An arginine on a target strand sat in a nest of antibody side chains, with acidic groups from both chains around its charge and a tryptophan against its flank. It belonged to a bacterial protein containing a transcriptional coactivator p15 (PC4) C-terminal domain, and the binder was an antibody Fv.

The target sequence: MSQPAIKFRDGCLQVVVWRNTSTEGKTYYTVNPQRSYKTGDDTWKESDSLNGDDLLPMAELLREAYRWIREQKKADAMGRKEADQVTAK

The starting design: VH: QVQLQQWGAGLLKPSETLSLTCAVYGGFSSSYSDSWIRQPPGKGLEWIGEIFQAGNTNYNPSLKSRVTMSVDTSKNQFSLKVSSVTAADTAVYFCARESIGNFGSMVWGKGTTVTVSS VL: QSVLTQPPSASGTPGQRVSISCSGSSSNIGSKSVWWYQQLPGTAPKLLIFFNDKRPSGVPDRFSGSKSGTSASLAISGLRSEDEADYYCAADEGYSNWEVFGTGTKVTVL

The predicted pose of the binder on its target:
Amino acid sequence: MSQPAIKFRDGCLQVVVWRNTSTEGKTYYTVNPQRSYKTGDDTWKESDSLNGDDLLPMAELLREAYRWIREQKKADAMGRKEADQVTAK
Amino acid sequence: QVQLQQWGAGLLKPSETLSLTCAVYGGFSSSYSDSWIRQPPGKGLEWIGEIFQAGNTNYNPSLKSRVTMSVDTSKNQFSLKVSSVTAADTAVYFCARESIGNFGSMVWGKGTTVTVSS
Amino acid sequence: QSVLTQPPSASGTPGQRVSISCSGSSSNIGSKSVWWYQQLPGTAPKLLIFFNDKRPSGVPDRFSGSKSGTSASLAISGLRSEDEADYYCAADEGYSNWEVFGTGTKVTVL
């Protein structure tokens, strides 16, 4: 199961972080960097292709996503550790 | 055709907890985030926070010590609590839902007036 | 103190052009896109401009936005009586995803 957990944005640029659960129940994170653009029929679409001027702004968004994921992984591991300590034996 | 309906207590005494709920009807994108925004009488808009479907939140730093948001995805609802209210929390409170990845697709509720007596 | 500064009011006669400024800082408008909202009396805000100068479907082209440095501007050309409303700019603060609004401008059509 995949659910959006957070997004970071700057203009037409967006980084979405998804929380996933494996079949073994392990939580892991995936990231969708996207650029929005307008088509010839006036609708907005997303692309994983970037313009050259988007590179540094996207790099900063990806840095923020990485920092967020690191903190979430610590919280996930701490929750797992607490659950193991509470489990009756 | 997407509609947001809001409810909750509109009159509170100082130190009480404000509690509002918003429900979304009429279908929407499968990927979204939900927000609360408030507007004190005769003043501008203030963003309170947002919550994602995974349950993660992002709060206005000036309010985050008193704010809790939650979601109930099975009922298509999301909620706001603001603890220890004062007269400064008197405002119209709006809920909103925005599609992930589709800018300009934000839908707003009609607002709920909350008054904190002095 | 994260707030964007707007003039409290602006006015014009029908057919005129009205401009609204929005002043921010390097951590918001200077590095991020600007959004504009229209709020008619007694209603919820409505998105008017996103990405500095883009209009959603249904917003007339007489509304235009621009951004330079740490400031942004909304212009209403061909002013009409139905444009009488409060207007708010908005931008994200840094990369933490929290949003700041402008102080608001009441536009009056004379």
């Amino acid at each position: 199961m995949s659910q959006p957990a957070i997004k970071f944005r700057d203009g037409c640029l967006q980084v979405v972080v998804w929380r996933n659960t494996s079949t073994e129940g392990k939580t892991y994170y995936t990231v969708n960097p996207q650029r929005s653009y307008k088509t010839g029929d006036d609708t907005w679409k997303e692309s994983d292709s970037l313009n050259g001027d988007d590179l540094l702004p996207m790099a900063e968004l990806l840095r923020e996503a990485y920092r967020w994921i690191r903190e979430q992984k610590k919280a996930d591991a701490m929750g797992r550790k607490e659950a193991d300590q509470v489990t009756a034996k | 055709q997407v509609q947001l309906q809001q409810w909750g207590a509109g009159l509170l005494k100082p130190s009480e907890t404000l509690s509002l709920t918003c429900a979304v009807y009429g279908g929407f994108s499968s990927s979204y985030s939900d927000s609360w925004i408030r507007q004190p009488p005769g003043k501008g808009l203030e963003w309170i926070g947002e919550i994602f479907q995974a349950g993660n939140t992002n709060y206005n730093p000036s309010l985050k010590s008193r704010v809790t948001m939650s979601v109930d995805t099975s009922k298509n609802q999301f909620s706001l609590k603001v603890s220890s209210v004062t007269a400064a929390d008197t405002a119209v409170y709006f809920c909103a839902r925005e599609s992930i990845g589709n800018f300009g697709s934000m839908v707003w509720g009609k607002g709920t007036t909350v008054t904190v007596s002095s | 103190q994260s707030v964007l500064t707007q003039p409290p009011s602006a006015s014009g006669t029908p057919g005129q052009r009205v401009s609204i400024s929005c002043s921010g800082s390097s951590s918001n408008i200077g590095s991020k896109s600007v959004w504009w909202y229209q709020q008619l009396p007694g209603t919820a805000p409505k998105l008017l401009i996103f990405f500095n100068d883009k209009r959603p479907s249904g917003v007339p082209d007489r509304f235009s936005g621009s951004k330079s440095g740490t400031s942004a501007s909304l212009a209403i050309s061909g002013l009409r009586s139905e444009d009488e409303a409060d207007y708010y700019c908005a931008a994200d603060e840094g990369y933490s995803n929290w949003e700041v609004f402008g102080t608001g401008t009441k536009v009056t059509v004379l």

Every structure and binding outcome described here came from computation, and none was measured at the bench. Residues are numbered sequentially along each chain, not by an antibody scheme.

The arginine was target Arg9, and its partners were heavy-chain Glu98 and light-chain Asp92, Glu99 and Trp35. Nearby, CDR-H2 ran along target Gln3 to Lys7, while light-chain Tyr95 reached a target helix at Leu61 and Glu64. Each mutant was ranked against the baseline, meaning the best design up to that point.

The heavy-chain Asn102Ser mutant was predicted to bind about as well as the starting design, which remained the baseline. In CDR-H3, Asn102 only grazed target Glu46, and serine made no lasting contact. In this setting the shorter side chain apparently had little to lose.

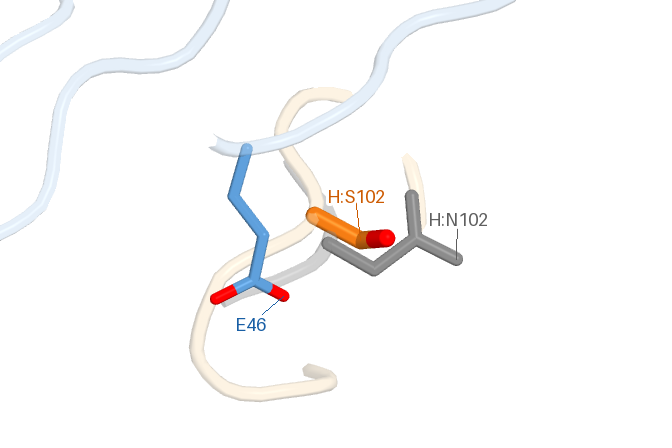
Heavy-chain Asn102Ser beside target Glu46, with the old side chain in gray, the new one in orange and the target in blue. The close-ups each come from a single predicted structure, whose polar contacts are dashed; a bond that most other predictions lack is treated as absent in the text.

Relative to the baseline, light-chain Asp92Glu strengthened the modelled association and was carried forward. This CDR-L3 swap kept the negative charge and added a methylene, yet the salt bridge to target Arg9 faded to a glancing contact. Elsewhere, heavy-chain Phe103 gained packing against target Cys12, and light-chain Asn97 traded its hydrogen bond to the target Lys7 backbone for packing against Ile6. These shifts did not clearly explain the gain.

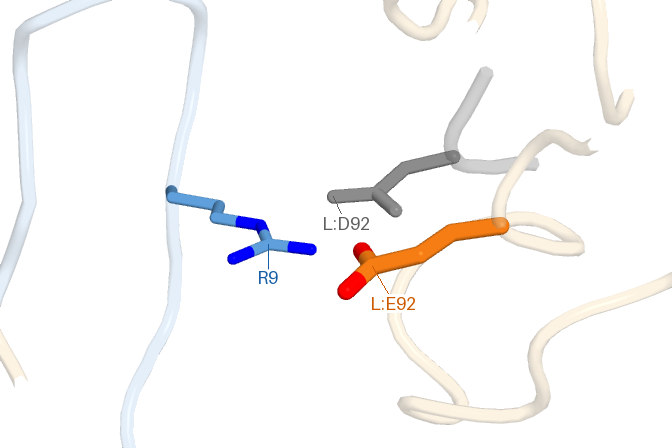
Light-chain Asp92Glu beside target Arg9.

With light-chain Asn97Gln in place, predicted binding was much the same, and the swap was left behind. The longer amide in CDR-L3 kept the contact with target Ile6 and also reached Phe8, while heavy-chain Phe103 lost touch with target Cys12. The gain and the loss may have cancelled.

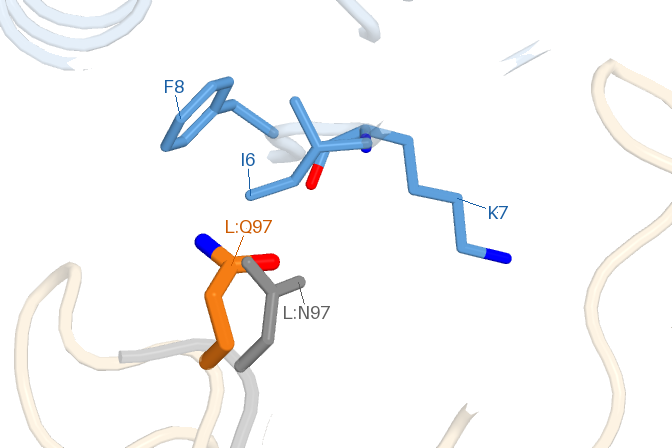
Light-chain Asn97Gln with target Ile6, Lys7 and Phe8.

Heavy-chain Gly101Gln seemed not to matter for computed binding, so the baseline stood. The CDR-H3 glycine had brushed target Gln14, Ser36 and Glu46, and glutamine brushed Trp18, Gln34 and Glu46 just as lightly. The backbones of heavy-chain Ser99 and Ile100 gained hydrogen bonds to target Arg9 and Gln14, respectively, but light-chain Trp35 came away from Arg9. Target Lys7 switched its salt bridge from heavy-chain Glu98 to Glu50. Contacts were thus rearranged with no evident net benefit.

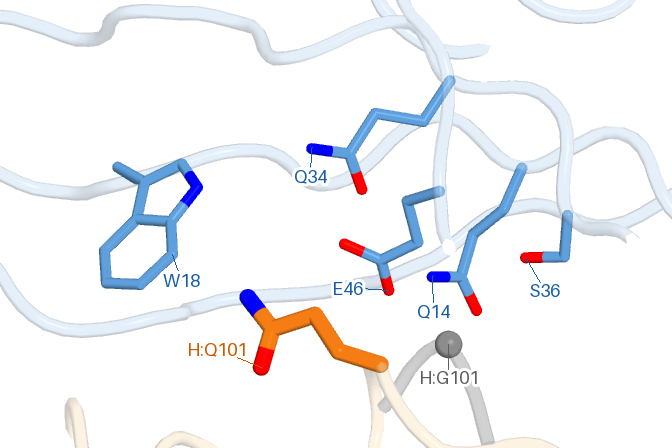
Heavy-chain Gly101Gln with target Gln14, Trp18, Gln34, Ser36 and Glu46.

With heavy-chain Gln53Tyr, predicted binding came out far weaker than for the baseline. The CDR-H2 glutamine had rested against target Pro4. The mutant could not be placed reliably on the target, so its contacts were unknown, though a rigid aromatic ring may have been too bulky so close to the strand.

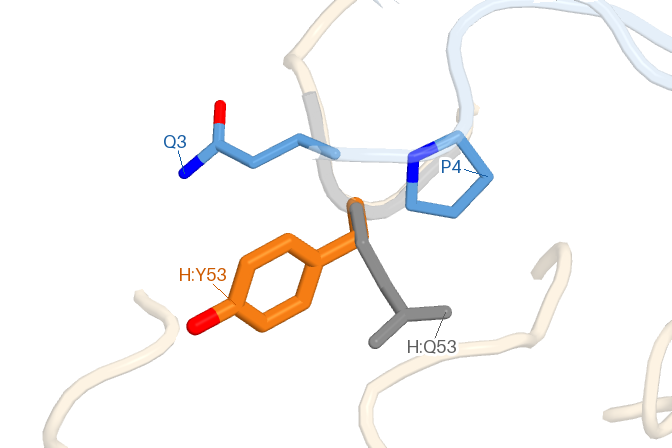
Heavy-chain Gln53Tyr with target Gln3 and Pro4.

The heavy-chain Phe103Asn mutant was predicted to bind better and became the baseline. The phenylalanine in CDR-H3 had lain against target Arg9, Cys12, Gln14 and Ser36, whereas asparagine met Trp44 and hydrogen-bonded to Glu46. Its neighbours changed too: the heavy-chain Ile100 backbone gained hydrogen bonds to target Lys7 and Gln14, and heavy-chain Asn102 bonded to the target Gly11 backbone. Replacing the ring probably let the loop settle into a better polar fit, outweighing the lost salt bridge between heavy-chain Glu98 and target Lys7.

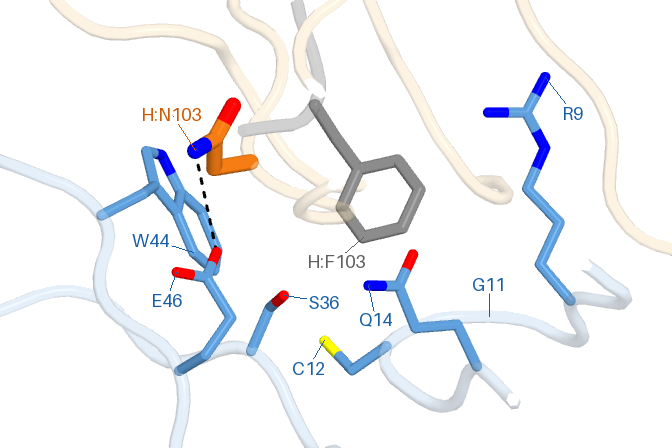
Heavy-chain Phe103Asn with target Arg9, Cys12, Gln14, Ser36, Trp44 and Glu46.

Relative to this new baseline, heavy-chain Asn102Ser weakened the modelled association. By now Asn102 bonded to the target Gly11 backbone, lay against Gln14, and used its own backbone to bond to Gln14 and Ser36. Serine merely skimmed target Glu46, and the backbone bonds of heavy-chain Ile100 vanished, although heavy-chain Glu98 regained target Lys7. A formerly neutral swap had become costly, presumably because Phe103Asn had given this asparagine work to do.

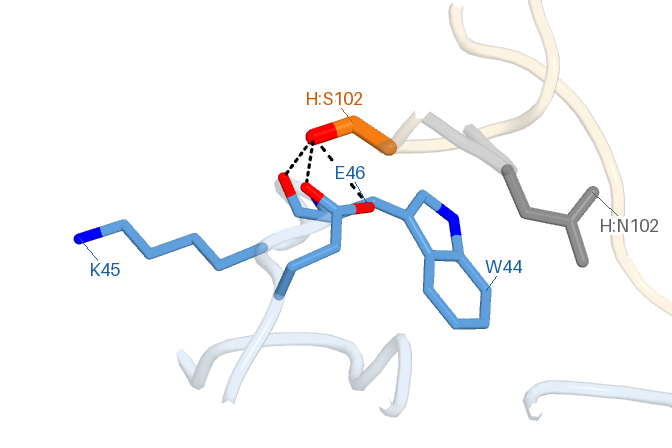
Heavy-chain Asn102Ser with target Trp44, Lys45 and Glu46, the old binder laid onto the new pose.

With heavy-chain Glu98Ile in place, the antibody was expected to bind less well. The CDR-H3 glutamate had formed a salt bridge with target Arg9, while the uncharged isoleucine found no stable partner. Heavy-chain Asn102 also lost its hydrogen bonds to target Gly11 and Gln14, suggesting that the acid both matched the arginine's charge and helped position the loop.

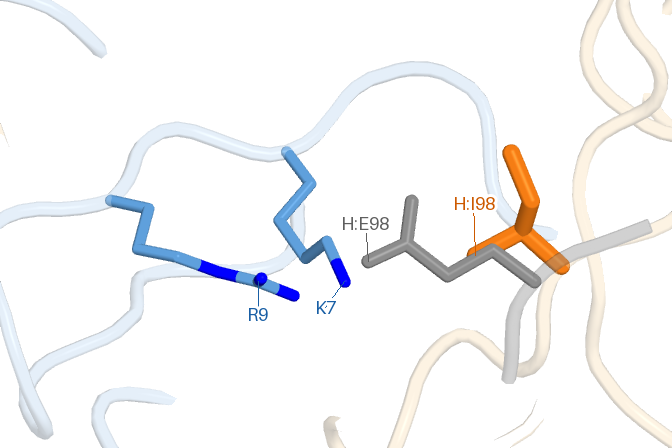
Heavy-chain Glu98Ile with target Lys7 and Arg9.

Heavy-chain Ala54Ser seemed to hurt computed binding. The CDR-H2 alanine had nestled among target Gln3, Ala5 and Arg19, its backbone bonding to Arg19 and to the backbone of Pro4. Serine kept the Pro4 bond but lost the Arg19 bond and the Gln3 contact. Heavy-chain Phe52 and Gln53 lost their packing and backbone bond, respectively, with target Pro4, and heavy-chain Asn56 exchanged target Gln72 for the Ala5 backbone. Even an added hydroxyl appeared enough to shift this close-fitting loop.

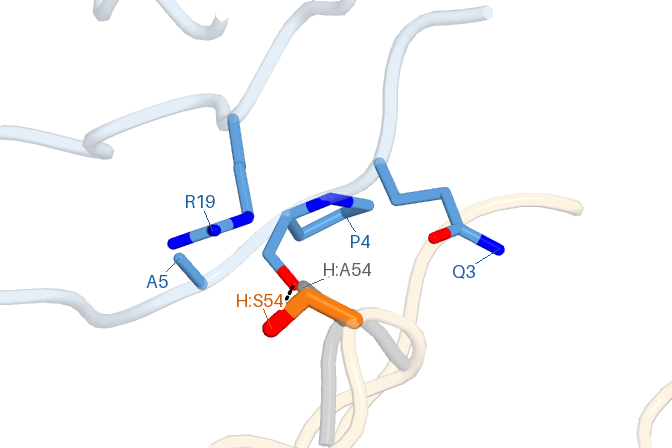
Heavy-chain Ala54Ser with target Gln3, Pro4, Ala5 and Arg19.

With heavy-chain Ile100Tyr, predicted binding fell far below the baseline. The isoleucine had sat against target Pro4, Lys7 and Val16 while its backbone bonded to Lys7 and Gln14. No trustworthy arrangement emerged for the mutant. One possibility was that a site suited to a compact, branched hydrocarbon could not take a long phenolic side chain.

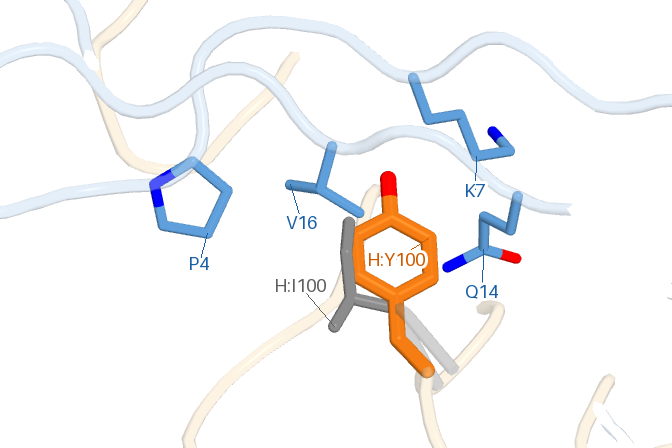
Heavy-chain Ile100Tyr with target Pro4, Lys7, Gln14 and Val16.

The heavy-chain Ala54Val mutant was predicted to bind far worse. Valine touched target Gln3, Pro4, Ala5 and Arg19, but the position's backbone hydrogen bonds disappeared, as did the one from heavy-chain Gln53 to target Pro4. Heavy-chain Asn56 again left target Gln72 for the Ala5 backbone. Since polar serine and nonpolar valine both ranked below alanine, size was the likelier problem, with the branched valine prying the backbones apart.

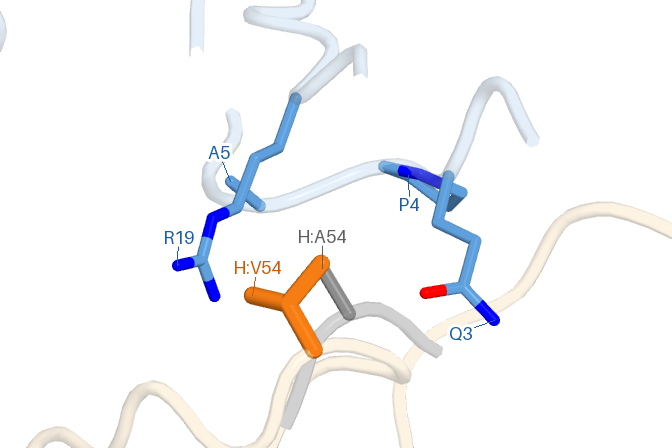
Heavy-chain Ala54Val with target Gln3, Pro4, Ala5 and Arg19.

Relative to the baseline, light-chain Ser33Leu greatly weakened the modelled association. The CDR-L1 serine had hydrogen-bonded to the backbone of target Gly11. Leucine, having no hydroxyl, leaned on target Arg9 instead, and that arginine lost its salt bridge with heavy-chain Glu98 and its backbone bond with light-chain Lys32. Light-chain Arg55 also came near the similarly charged target Lys38. New bonds from heavy-chain Asn102 to target Lys7 and Gln14 apparently could not offset the disturbance.

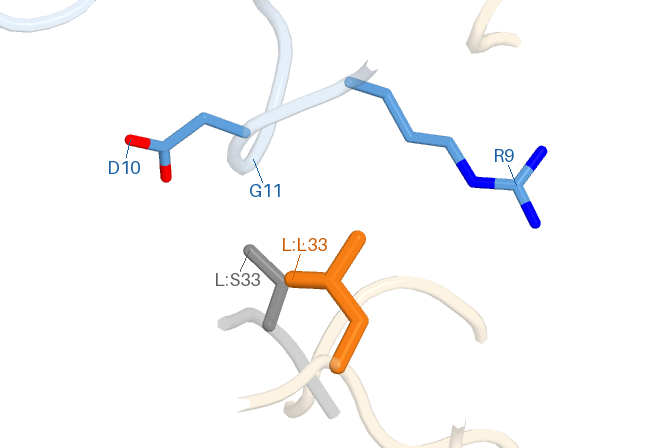
Light-chain Ser33Leu with target Arg9, Asp10 and Gly11.

With light-chain Phe51Asn in place, the antibody was expected to bind better, and the swap joined the baseline. The CDR-L2 phenylalanine had covered target Gly11 and Cys12. Asparagine stayed against Gly11 and hydrogen-bonded to its backbone, plausibly a better match for a loop where glycine left the peptide groups accessible. Target Lys7 regained its salt bridge with heavy-chain Glu98 and its backbone bond with light-chain Asn97. The gain came even though light-chain Arg55 approached target Lys38 and heavy-chain Asn102 lost its backbone bond to target Gln14.

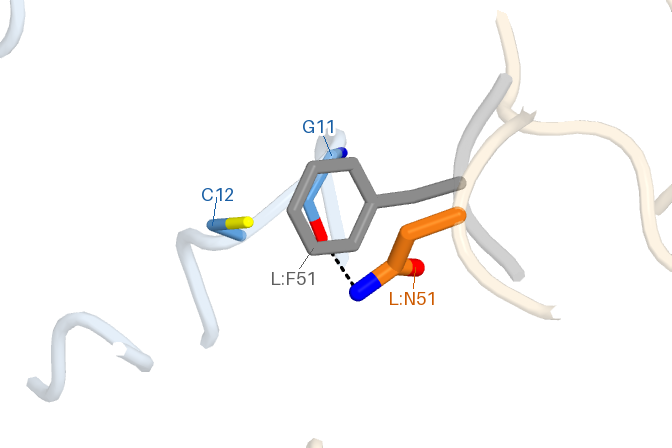
Light-chain Phe51Asn with target Gly11 and Cys12.

Heavy-chain Phe52Lys seemed to hurt computed binding severely. This CDR-H2 ring had spanned target Pro4, Ala5, Ile6 and Lys7. The mutant's placement was too uncertain to read, but lysine would have removed a broad nonpolar surface and could have put a positive charge beside target Lys7.

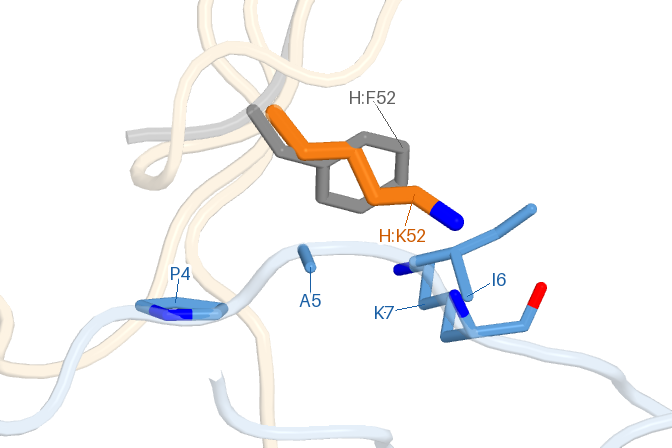
Heavy-chain Phe52Lys with target Pro4, Ala5, Ile6 and Lys7, the mutant laid onto the earlier design's pose.

With light-chain Asn51Asp, predicted binding came out weaker than for the baseline. Aspartate still touched target Gly11 but no longer bonded to its backbone. Heavy-chain Asn102 lost its hold on target Gly11 and Gln14, and heavy-chain Ile100 its bond to Gln14, while light-chain Lys54 picked up target Cys12. Neither aspartate nor phenylalanine offered a side-chain hydrogen-bond donor, which may explain why asparagine outranked both.

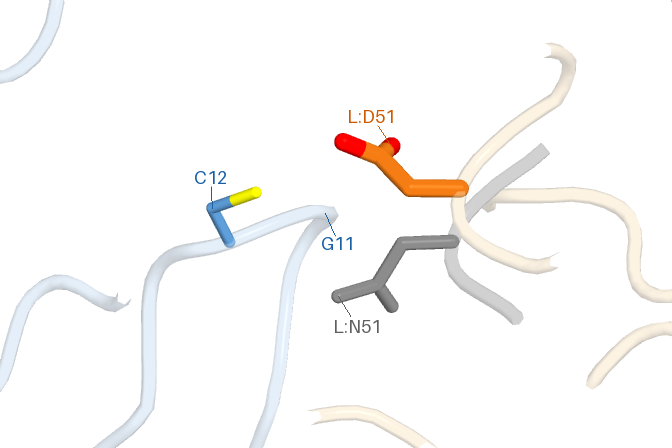
Light-chain Asn51Asp with target Gly11 and Cys12.

The heavy-chain Asn102Leu mutant was predicted to bind worse. Leucine retained the backbone bond to target Glu46 but gave up the asparagine's contacts with Gly11, Gln14 and Ser36, and heavy-chain Ile100 came away from target Lys7 and Gln14. Serine had offered polarity without the reach, and leucine similar size without the polarity, so the loop probably needed both once heavy-chain Asn103 was present.

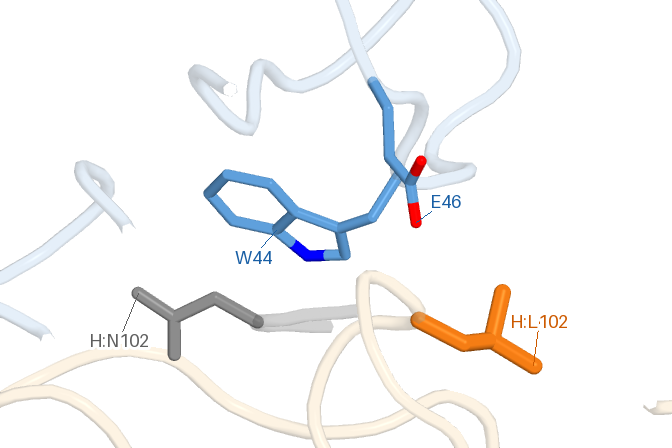
Heavy-chain Asn102Leu with target Trp44 and Glu46, the old binder laid onto the new pose.

The best design of the series combined heavy-chain Phe103Asn with light-chain Phe51Asn + Asp92Glu, and it was predicted to bind far better than the start. In its confidently modelled interface, light-chain Glu92 did form a salt bridge with target Arg9, and heavy-chain Asn103 lay against target Trp44 without the earlier bond to Glu46.

Its sequence: VH: QVQLQQWGAGLLKPSETLSLTCAVYGGFSSSYSDSWIRQPPGKGLEWIGEIFQAGNTNYNPSLKSRVTMSVDTSKNQFSLKVSSVTAADTAVYFCARESIGNNGSMVWGKGTTVTVSS VL: QSVLTQPPSASGTPGQRVSISCSGSSSNIGSKSVWWYQQLPGTAPKLLIFNNDKRPSGVPDRFSGSKSGTSASLAISGLRSEDEADYYCAAEEGYSNWEVFGTGTKVTVL

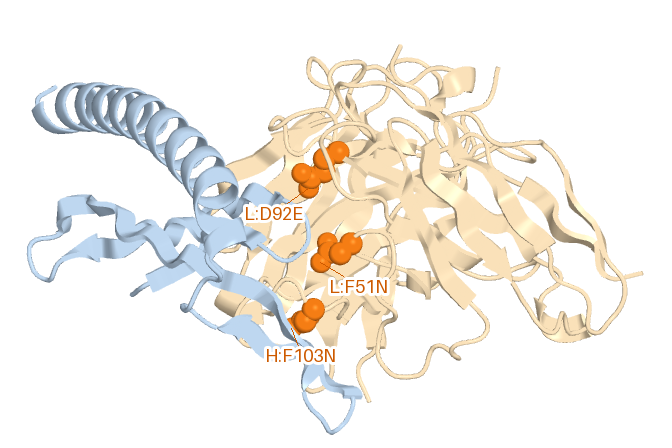
The whole final complex, with the target in pale blue, the binder in pale orange and the side chains that differ from the start as orange spheres.

Along the target strand from Gln3 to Lys7, the predictions favored a close fit from the heavy chain: an aromatic Phe52, a flexible Gln53, a very small Ala54 that allowed backbone pairing, and a compact hydrophobic Ile100. Around target Arg9 they favored acids, with heavy-chain Glu98 retained and glutamate preferred to aspartate at light-chain position 92. Light-chain Trp35 and Tyr95 also stayed in contact with the target, though neither was tested.

Around target Gly11 and Gln14, the predictions favored small, neutral hydrogen-bonding side chains, namely light-chain Ser33 and Asn51 and heavy-chain Asn102, supported by asparagine rather than phenylalanine at heavy-chain position 103. They argued against extra bulk at heavy-chain positions 53, 54 and 100, a positive charge at heavy-chain 52, a negative charge at light-chain 51, and hydrophobic replacements for the polar partners of target Arg9 and Gly11.